# Side-chain swaps in a minibinder against a DUF488 protein

The target is a DUF488 domain-containing protein from unclassified Caudoviricetes: MQLYTCQVTKPELPREIGVPFIDTSIKSGWSQLAPSWEMVMGHKNNDPYWTDERYAAVFNEMMRKSYELDPDFWEDLLTSETLCLGCWCKAGKFCHRLLLVDIIEAMCKERGIDFEYCGELK

The starting design is a 66-residue minibinder: NRRVRNLRRFIRLFERRIELNERRMAALGDDDPIPFGDTGAEMKAIYAAQNDDLRFYIAELRRAIA

The binder's first helix lies across a hydrophobic patch on the target that includes Pro20, Trp30, Phe73 and Leu77, bordered by the acidic Asp76 and Glu81. Its second helix meets target Arg15, Asp23 and Ser28, while the segment between the helices reaches target Lys27 and Trp37. All structures and binding outcomes here are computed, and none has been tested by experiment.

## Arg17Gln

Binder Arg17, in the first helix, rests on target Trp30 and hydrogen-bonds to the backbone of Ser28 and Gly29. The glutamine mutant is predicted to bind worse. Gln17 keeps the Trp30 contact and hydrogen-bonds to that residue, but gives up both backbone bonds. New bonds elsewhere apparently fail to compensate.

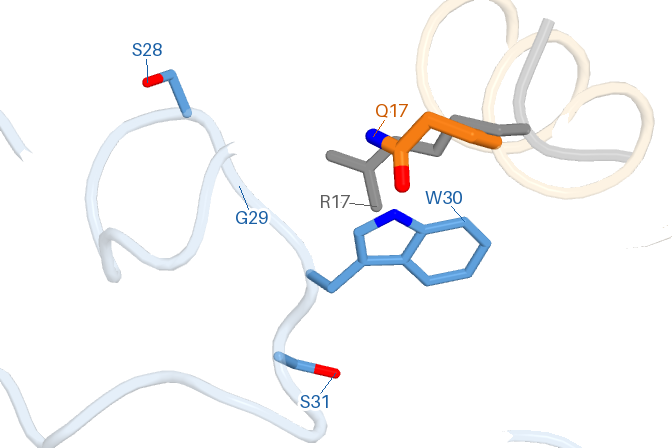
Arg17Gln beside target Ser28, Gly29 and Trp30, with the old side chain gray, the new one orange and target residues blue. Each close-up shows one of several predicted models, with close polar atoms joined by dashes; only those that persist from model to model count as bonds in the text.

## Arg3Gln, Phe14Lys and Asp38Asn

Binder Arg3 and Asp38 form salt bridges with target Glu81 and Lys27, respectively, and binder Phe14 sits against target Pro20, Ile22 and Trp30. With all three swapped, predicted affinity decreases sharply, and no reliable pose emerges. Removing two charge pairs and putting lysine on a greasy patch could each contribute.

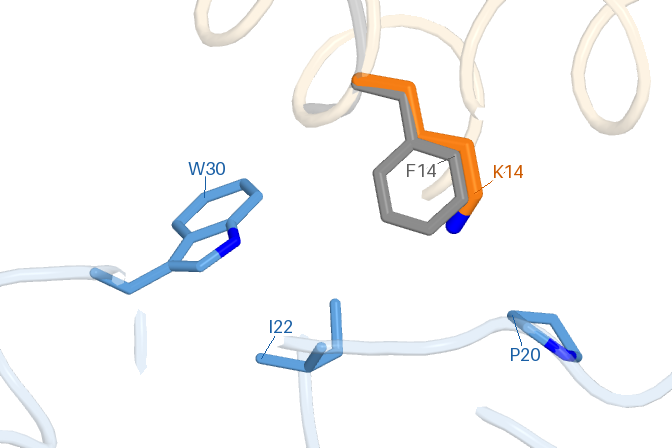
Phe14Lys, superimposed on the earlier design's pose, with target Pro20, Ile22 and Trp30.

## Leu13Val

Leu13, on the binder's first helix, touches the rings of target Trp30 and Phe73. Valine makes a poorer predicted binder. It touches both rings and target Asp76 too, so the contacts alone don't explain the drop. Valine's lower helix propensity may matter.

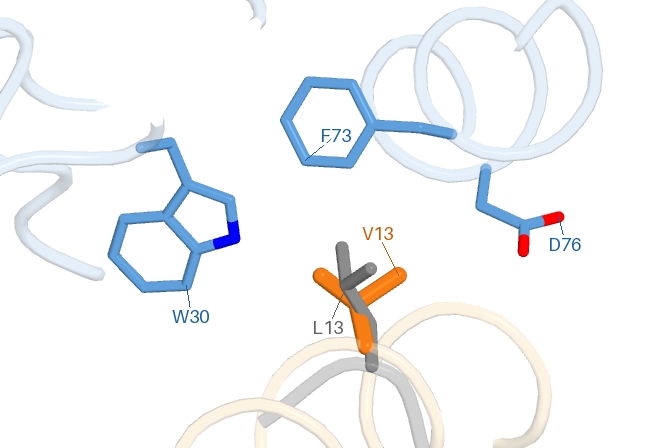
Leu13Val with target Trp30, Phe73 and Asp76.

## Arg9Lys, Leu13Ile and Phe56Leu

Binder Arg9 pairs with target Asp76, Leu13 meets target Trp30 and Phe73, and Phe56 lies against target Arg15. Together these swaps are predicted to be strongly deleterious, and the mutant cannot be placed with confidence. Each preserves charge or hydrophobicity, which suggests that shape matters, though no single swap can be blamed.

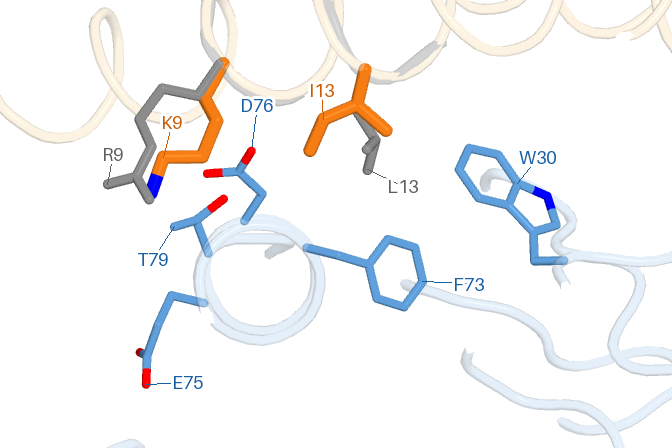
Arg9Lys and Leu13Ile, overlaid on the earlier design's pose, with target Trp30, Phe73 and Asp76.

## Leu7Tyr

Leu7, early in the binder's first helix, has no consistent partner on the target. With tyrosine there, predicted affinity increases. Tyr7 hydrogen-bonds to target Glu81, so its extra reach and hydroxyl probably suit this acidic rim. Binder Asn6 also trades packing for a hydrogen bond to target Thr79. This becomes the best design so far.

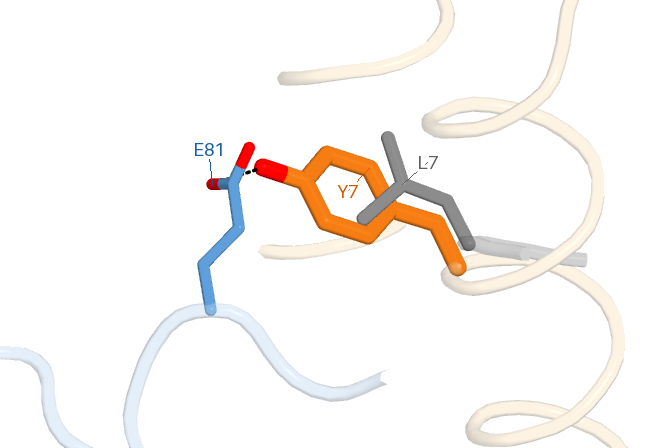
Leu7Tyr with target Glu81.

## Phe10Gln and Phe56Met

In that design, binder Phe10 contacts target Asp76, Leu77, Ser80 and Leu83, while Phe56, on the second helix, leans on target Arg15. The double mutant is predicted to bind better, and both swaps are kept.

Gln10 nestles against target Thr79 and Ser80 and hydrogen-bonds to the Thr79 backbone. Met56 makes no lasting contact, and the bond from Tyr7 to target Glu81 disappears. The new backbone bond is a plausible source of the gain, but neither swap is tested alone.

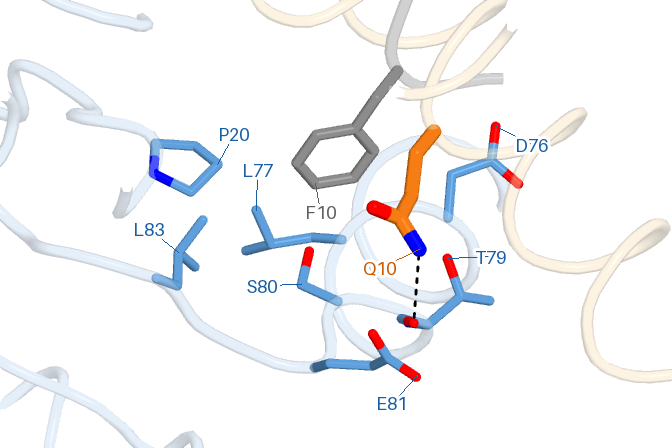
Phe10Gln with target Asp76, Leu77, Thr79 and Ser80.

## Gln50Asn

Gln50, on the binder's second helix, hydrogen-bonds to the backbone of target Ser28. The asparagine mutant is predicted to bind far worse. Asn50 holds no steady contact, probably because it is one methylene too short, and binder Asp38 and Met43 lose their packing against target Lys27.

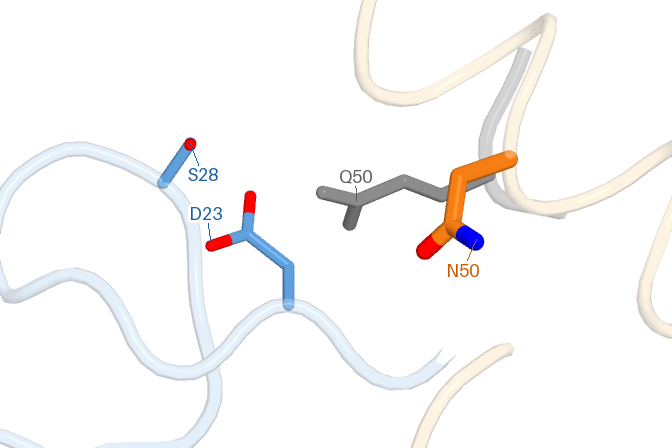
Gln50Asn with target Asp23 and Ser28.

## Ile34Tyr

Ile34, in the binder's first strand, only grazes target Lys27. Swapping it for tyrosine is predicted to be about neutral, so isoleucine stays. Tyr34 bonds to the Lys27 backbone and binder Tyr7 regains target Glu81, but binder Asp38 stops packing against Lys27. These changes may cancel out.

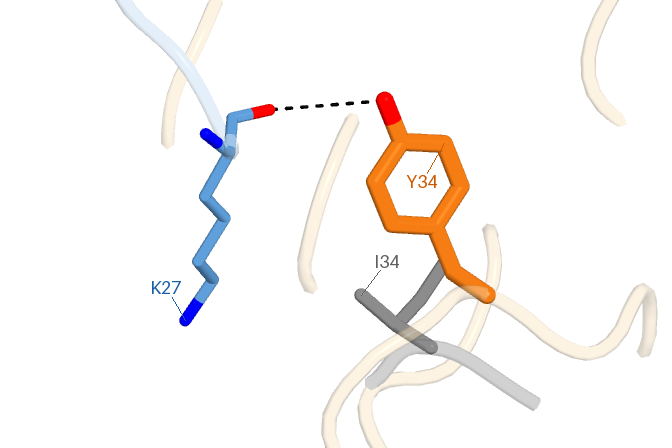
Ile34Tyr with target Lys27.

## Gln50Lys

Here lysine replaces binder Gln50, the partner of the target's Ser28 backbone. Predicted affinity decreases steeply. Lys50 forms a salt bridge with target Asp23, but the backbone bond goes, as does some packing elsewhere against target Met41 and Lys27. A charge pair seems a poor substitute for the amide.

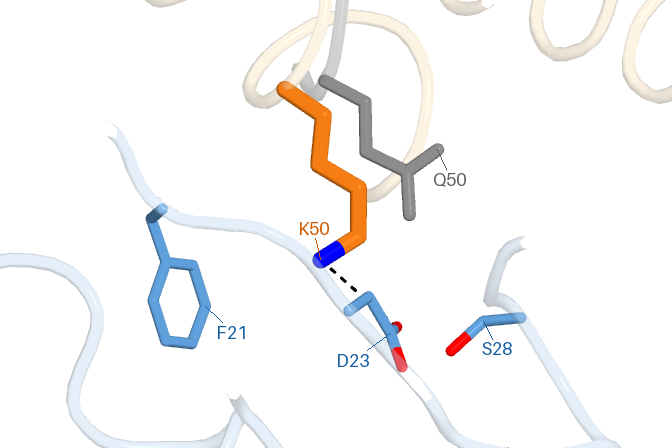
Gln50Lys with target Phe21, Asp23 and Ser28.

## Leu20Val, Met56Tyr and Tyr57His

Binder Leu20 and Met56 have no stable target contacts, whereas Tyr57 touches target Pro20 and bonds to the Phe21 backbone. The triple mutant is a better predicted binder and becomes the best design so far.

Tyr56 puts a ring back against target Arg15, His57 lies along target Gly18, Val19 and Pro20, and Val20 still has no steady partner. Binder Tyr7 also recovers its bond to target Glu81. Aromatic rings pair well with arginine, which may help here, though the credit cannot be divided among the swaps.

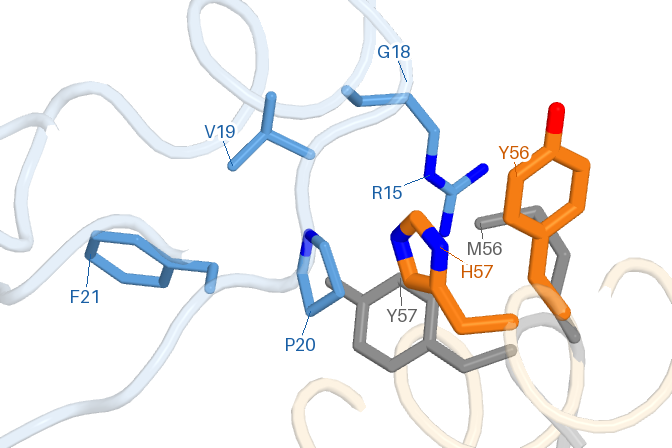
Tyr57His and Met56Tyr with target Arg15, Gly18, Val19, Pro20 and Phe21.

## Gln50Arg

Binder Gln50 now hydrogen-bonds to both target Asp23 and the Ser28 backbone. Arginine in its place is predicted to be highly deleterious, leaving no trustworthy pose. Although its charge complements Asp23, it may be too large for the space that glutamine fills.

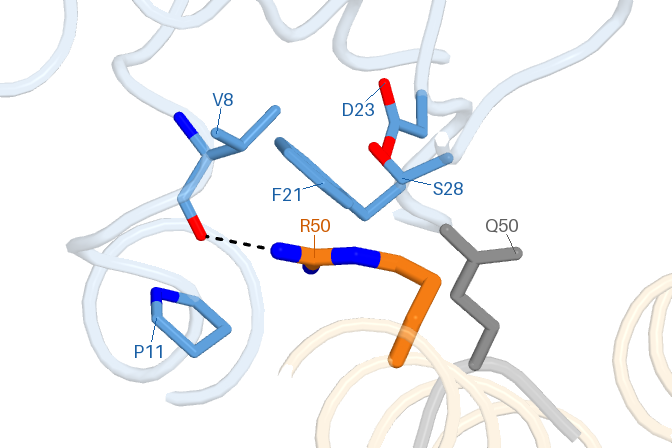
Gln50Arg with target Phe21, Asp23 and Ser28.

## Arg17Gln in the current background

In the best design so far, binder Arg17 rests on target Trp30 and bonds to the Gly29 backbone. The glutamine mutant is predicted to bind better, and the swap is carried forward.

Gln17 keeps only the Trp30 packing, so no new contact explains the gain. Arginine had two backbone partners in the starting design, where this swap lowered predicted affinity. With only one here, it may be cheaper to replace.

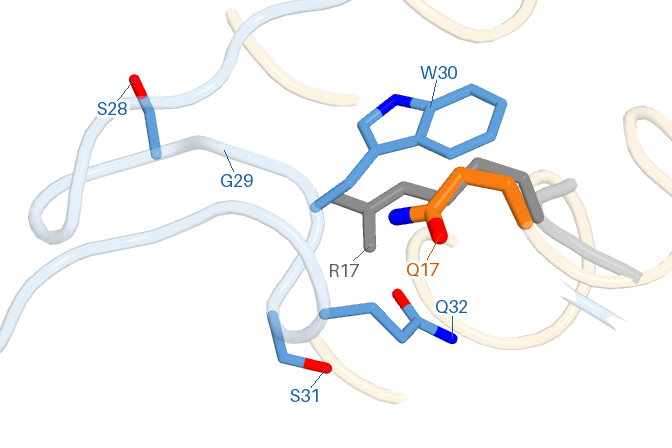
Arg17Gln with target Ser28, Gly29, Trp30 and Gln32.

## Met43Leu

Met43, in the binder's second helix, lies against target Lys27 and Ser28. With leucine, predicted affinity is essentially unchanged, and methionine stays. Leu43 touches only Ser28, but binder Ile34 picks up target Lys27 and binder Phe36 reaches target Lys44, perhaps making up the difference.

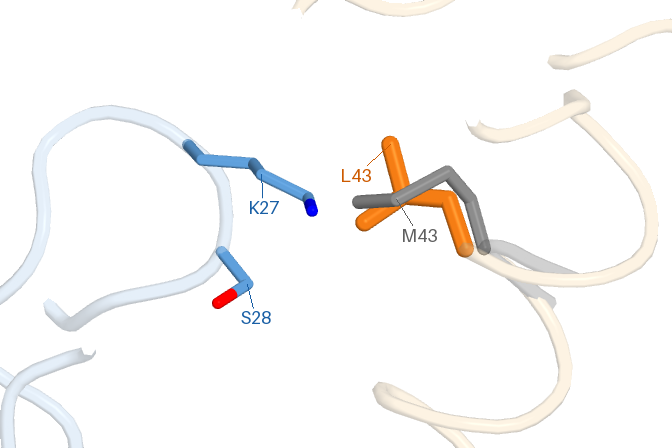
Met43Leu with target Lys27 and Ser28.

## Phe36Val and Gln50Tyr

Phe36, in a binder loop, sits on target Trp37 and Met41, while Gln50 links target Asp23 and Ser28. This mutant is a much poorer predicted binder. The pose shifts, with Val36 meeting target Thr9 and Trp88, and Tyr50 contacting target Phe21 and bonding to its backbone. Every lone swap of Gln50 is also costly, so the loss cannot be pinned on Phe36Val.

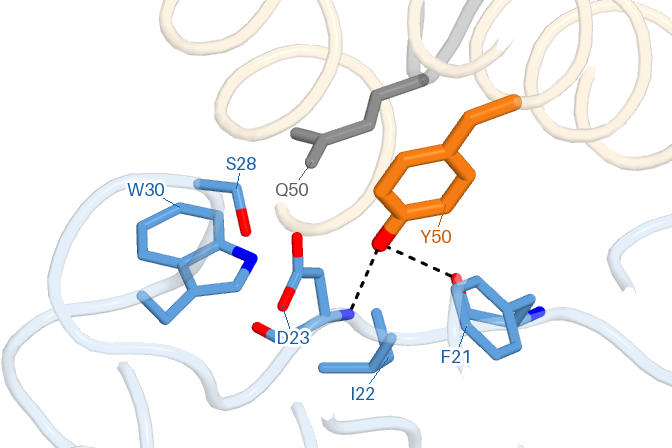
Gln50Tyr with target Phe21, Asp23 and Ser28.

## Leu13Phe, Pro35Arg and Asp53Leu

Binder Leu13 sits among target Trp30, Phe73, Asp76 and Leu77, and binder Pro35 touches target Trp37. Asp53, on the second helix, pairs with target Arg15 and bonds to the Phe21 backbone. The triple mutant is predicted to bind much worse.

Phe13 exchanges target Trp30 for Ile22, Arg35 stays on Trp37, and Leu53 touches its old partners without either polar interaction. Binder Arg12 also loses a salt bridge to target Asp76. The lost charge pairs and reduced Trp30 packing are plausible causes, but their effects cannot be separated.

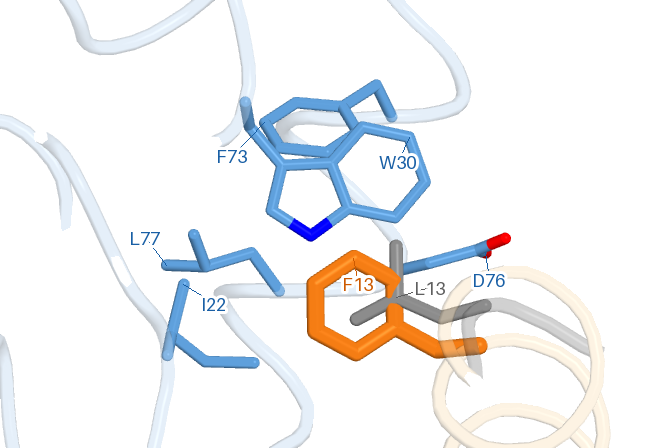
Leu13Phe with target Ile22, Trp30, Phe73 and Leu77.

## Tyr7Leu, Asp38Val and His57Met

Binder Tyr7 bonds to target Glu81, Asp38 pairs with target Lys27, and His57 follows the target loop from Gly18 to Pro20. With these swaps, predicted affinity decreases greatly, and the binder's placement becomes uncertain. Leucine and valine cannot make the polar interactions they replace, which probably contributes.

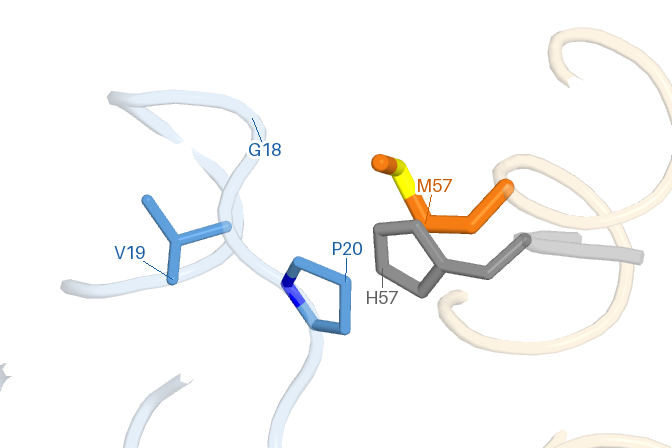
His57Met with target Gly18, Val19 and Pro20.

## The final design and what the target favors

The best design overall carries Leu7Tyr, Phe10Gln, Arg17Gln, Leu20Val, Phe56Tyr and Tyr57His. It is predicted to bind far better than the start, with a confidently modelled interface.

Its sequence is: NRRVRNYRRQIRLFERQIEVNERRMAALGDDDPIPFGDTGAEMKAIYAAQNDDLRYHIAELRRAIA

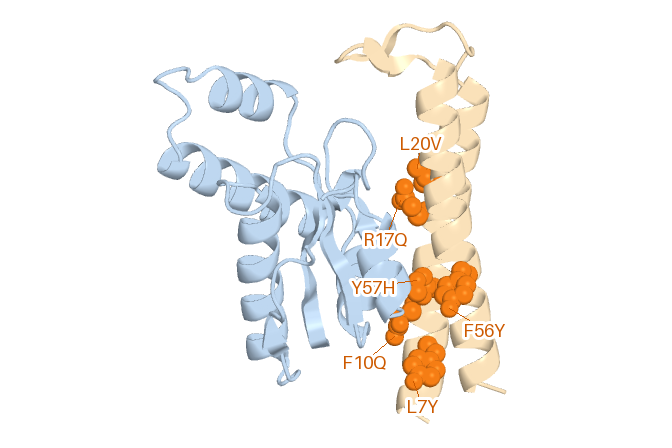
The final complex, with the target pale blue, the binder pale orange and side chains that differ from the start as orange spheres.

The predictions most clearly favor glutamine at binder position 50, where its amide spans target Asp23 and the Ser28 backbone. On the first helix, they favor leucine at 13 against target Trp30 and Phe73, and tyrosine at 7 for target Glu81. Glutamine at 17 is preferred only in the later background, so a rejected swap can be worth revisiting.

Support is less direct for positions changed only in combination. The favored binder offers Gln10 to the target's Thr79 backbone, Tyr56 to target Arg15 and His57 to the loop around target Pro20. It keeps Phe14 and Phe36 on the target's hydrophobic patches, and its Arg9, Asp38 and Asp53 complement target Asp76, Lys27 and Arg15, respectively.

The predictions argue against shorter, positively charged or aromatic replacements for binder Gln50, and against valine at 13. More tentatively, they disfavor other changes of shape at 13, a charge at 14, and removal of the acidic side chains at 38 and 53.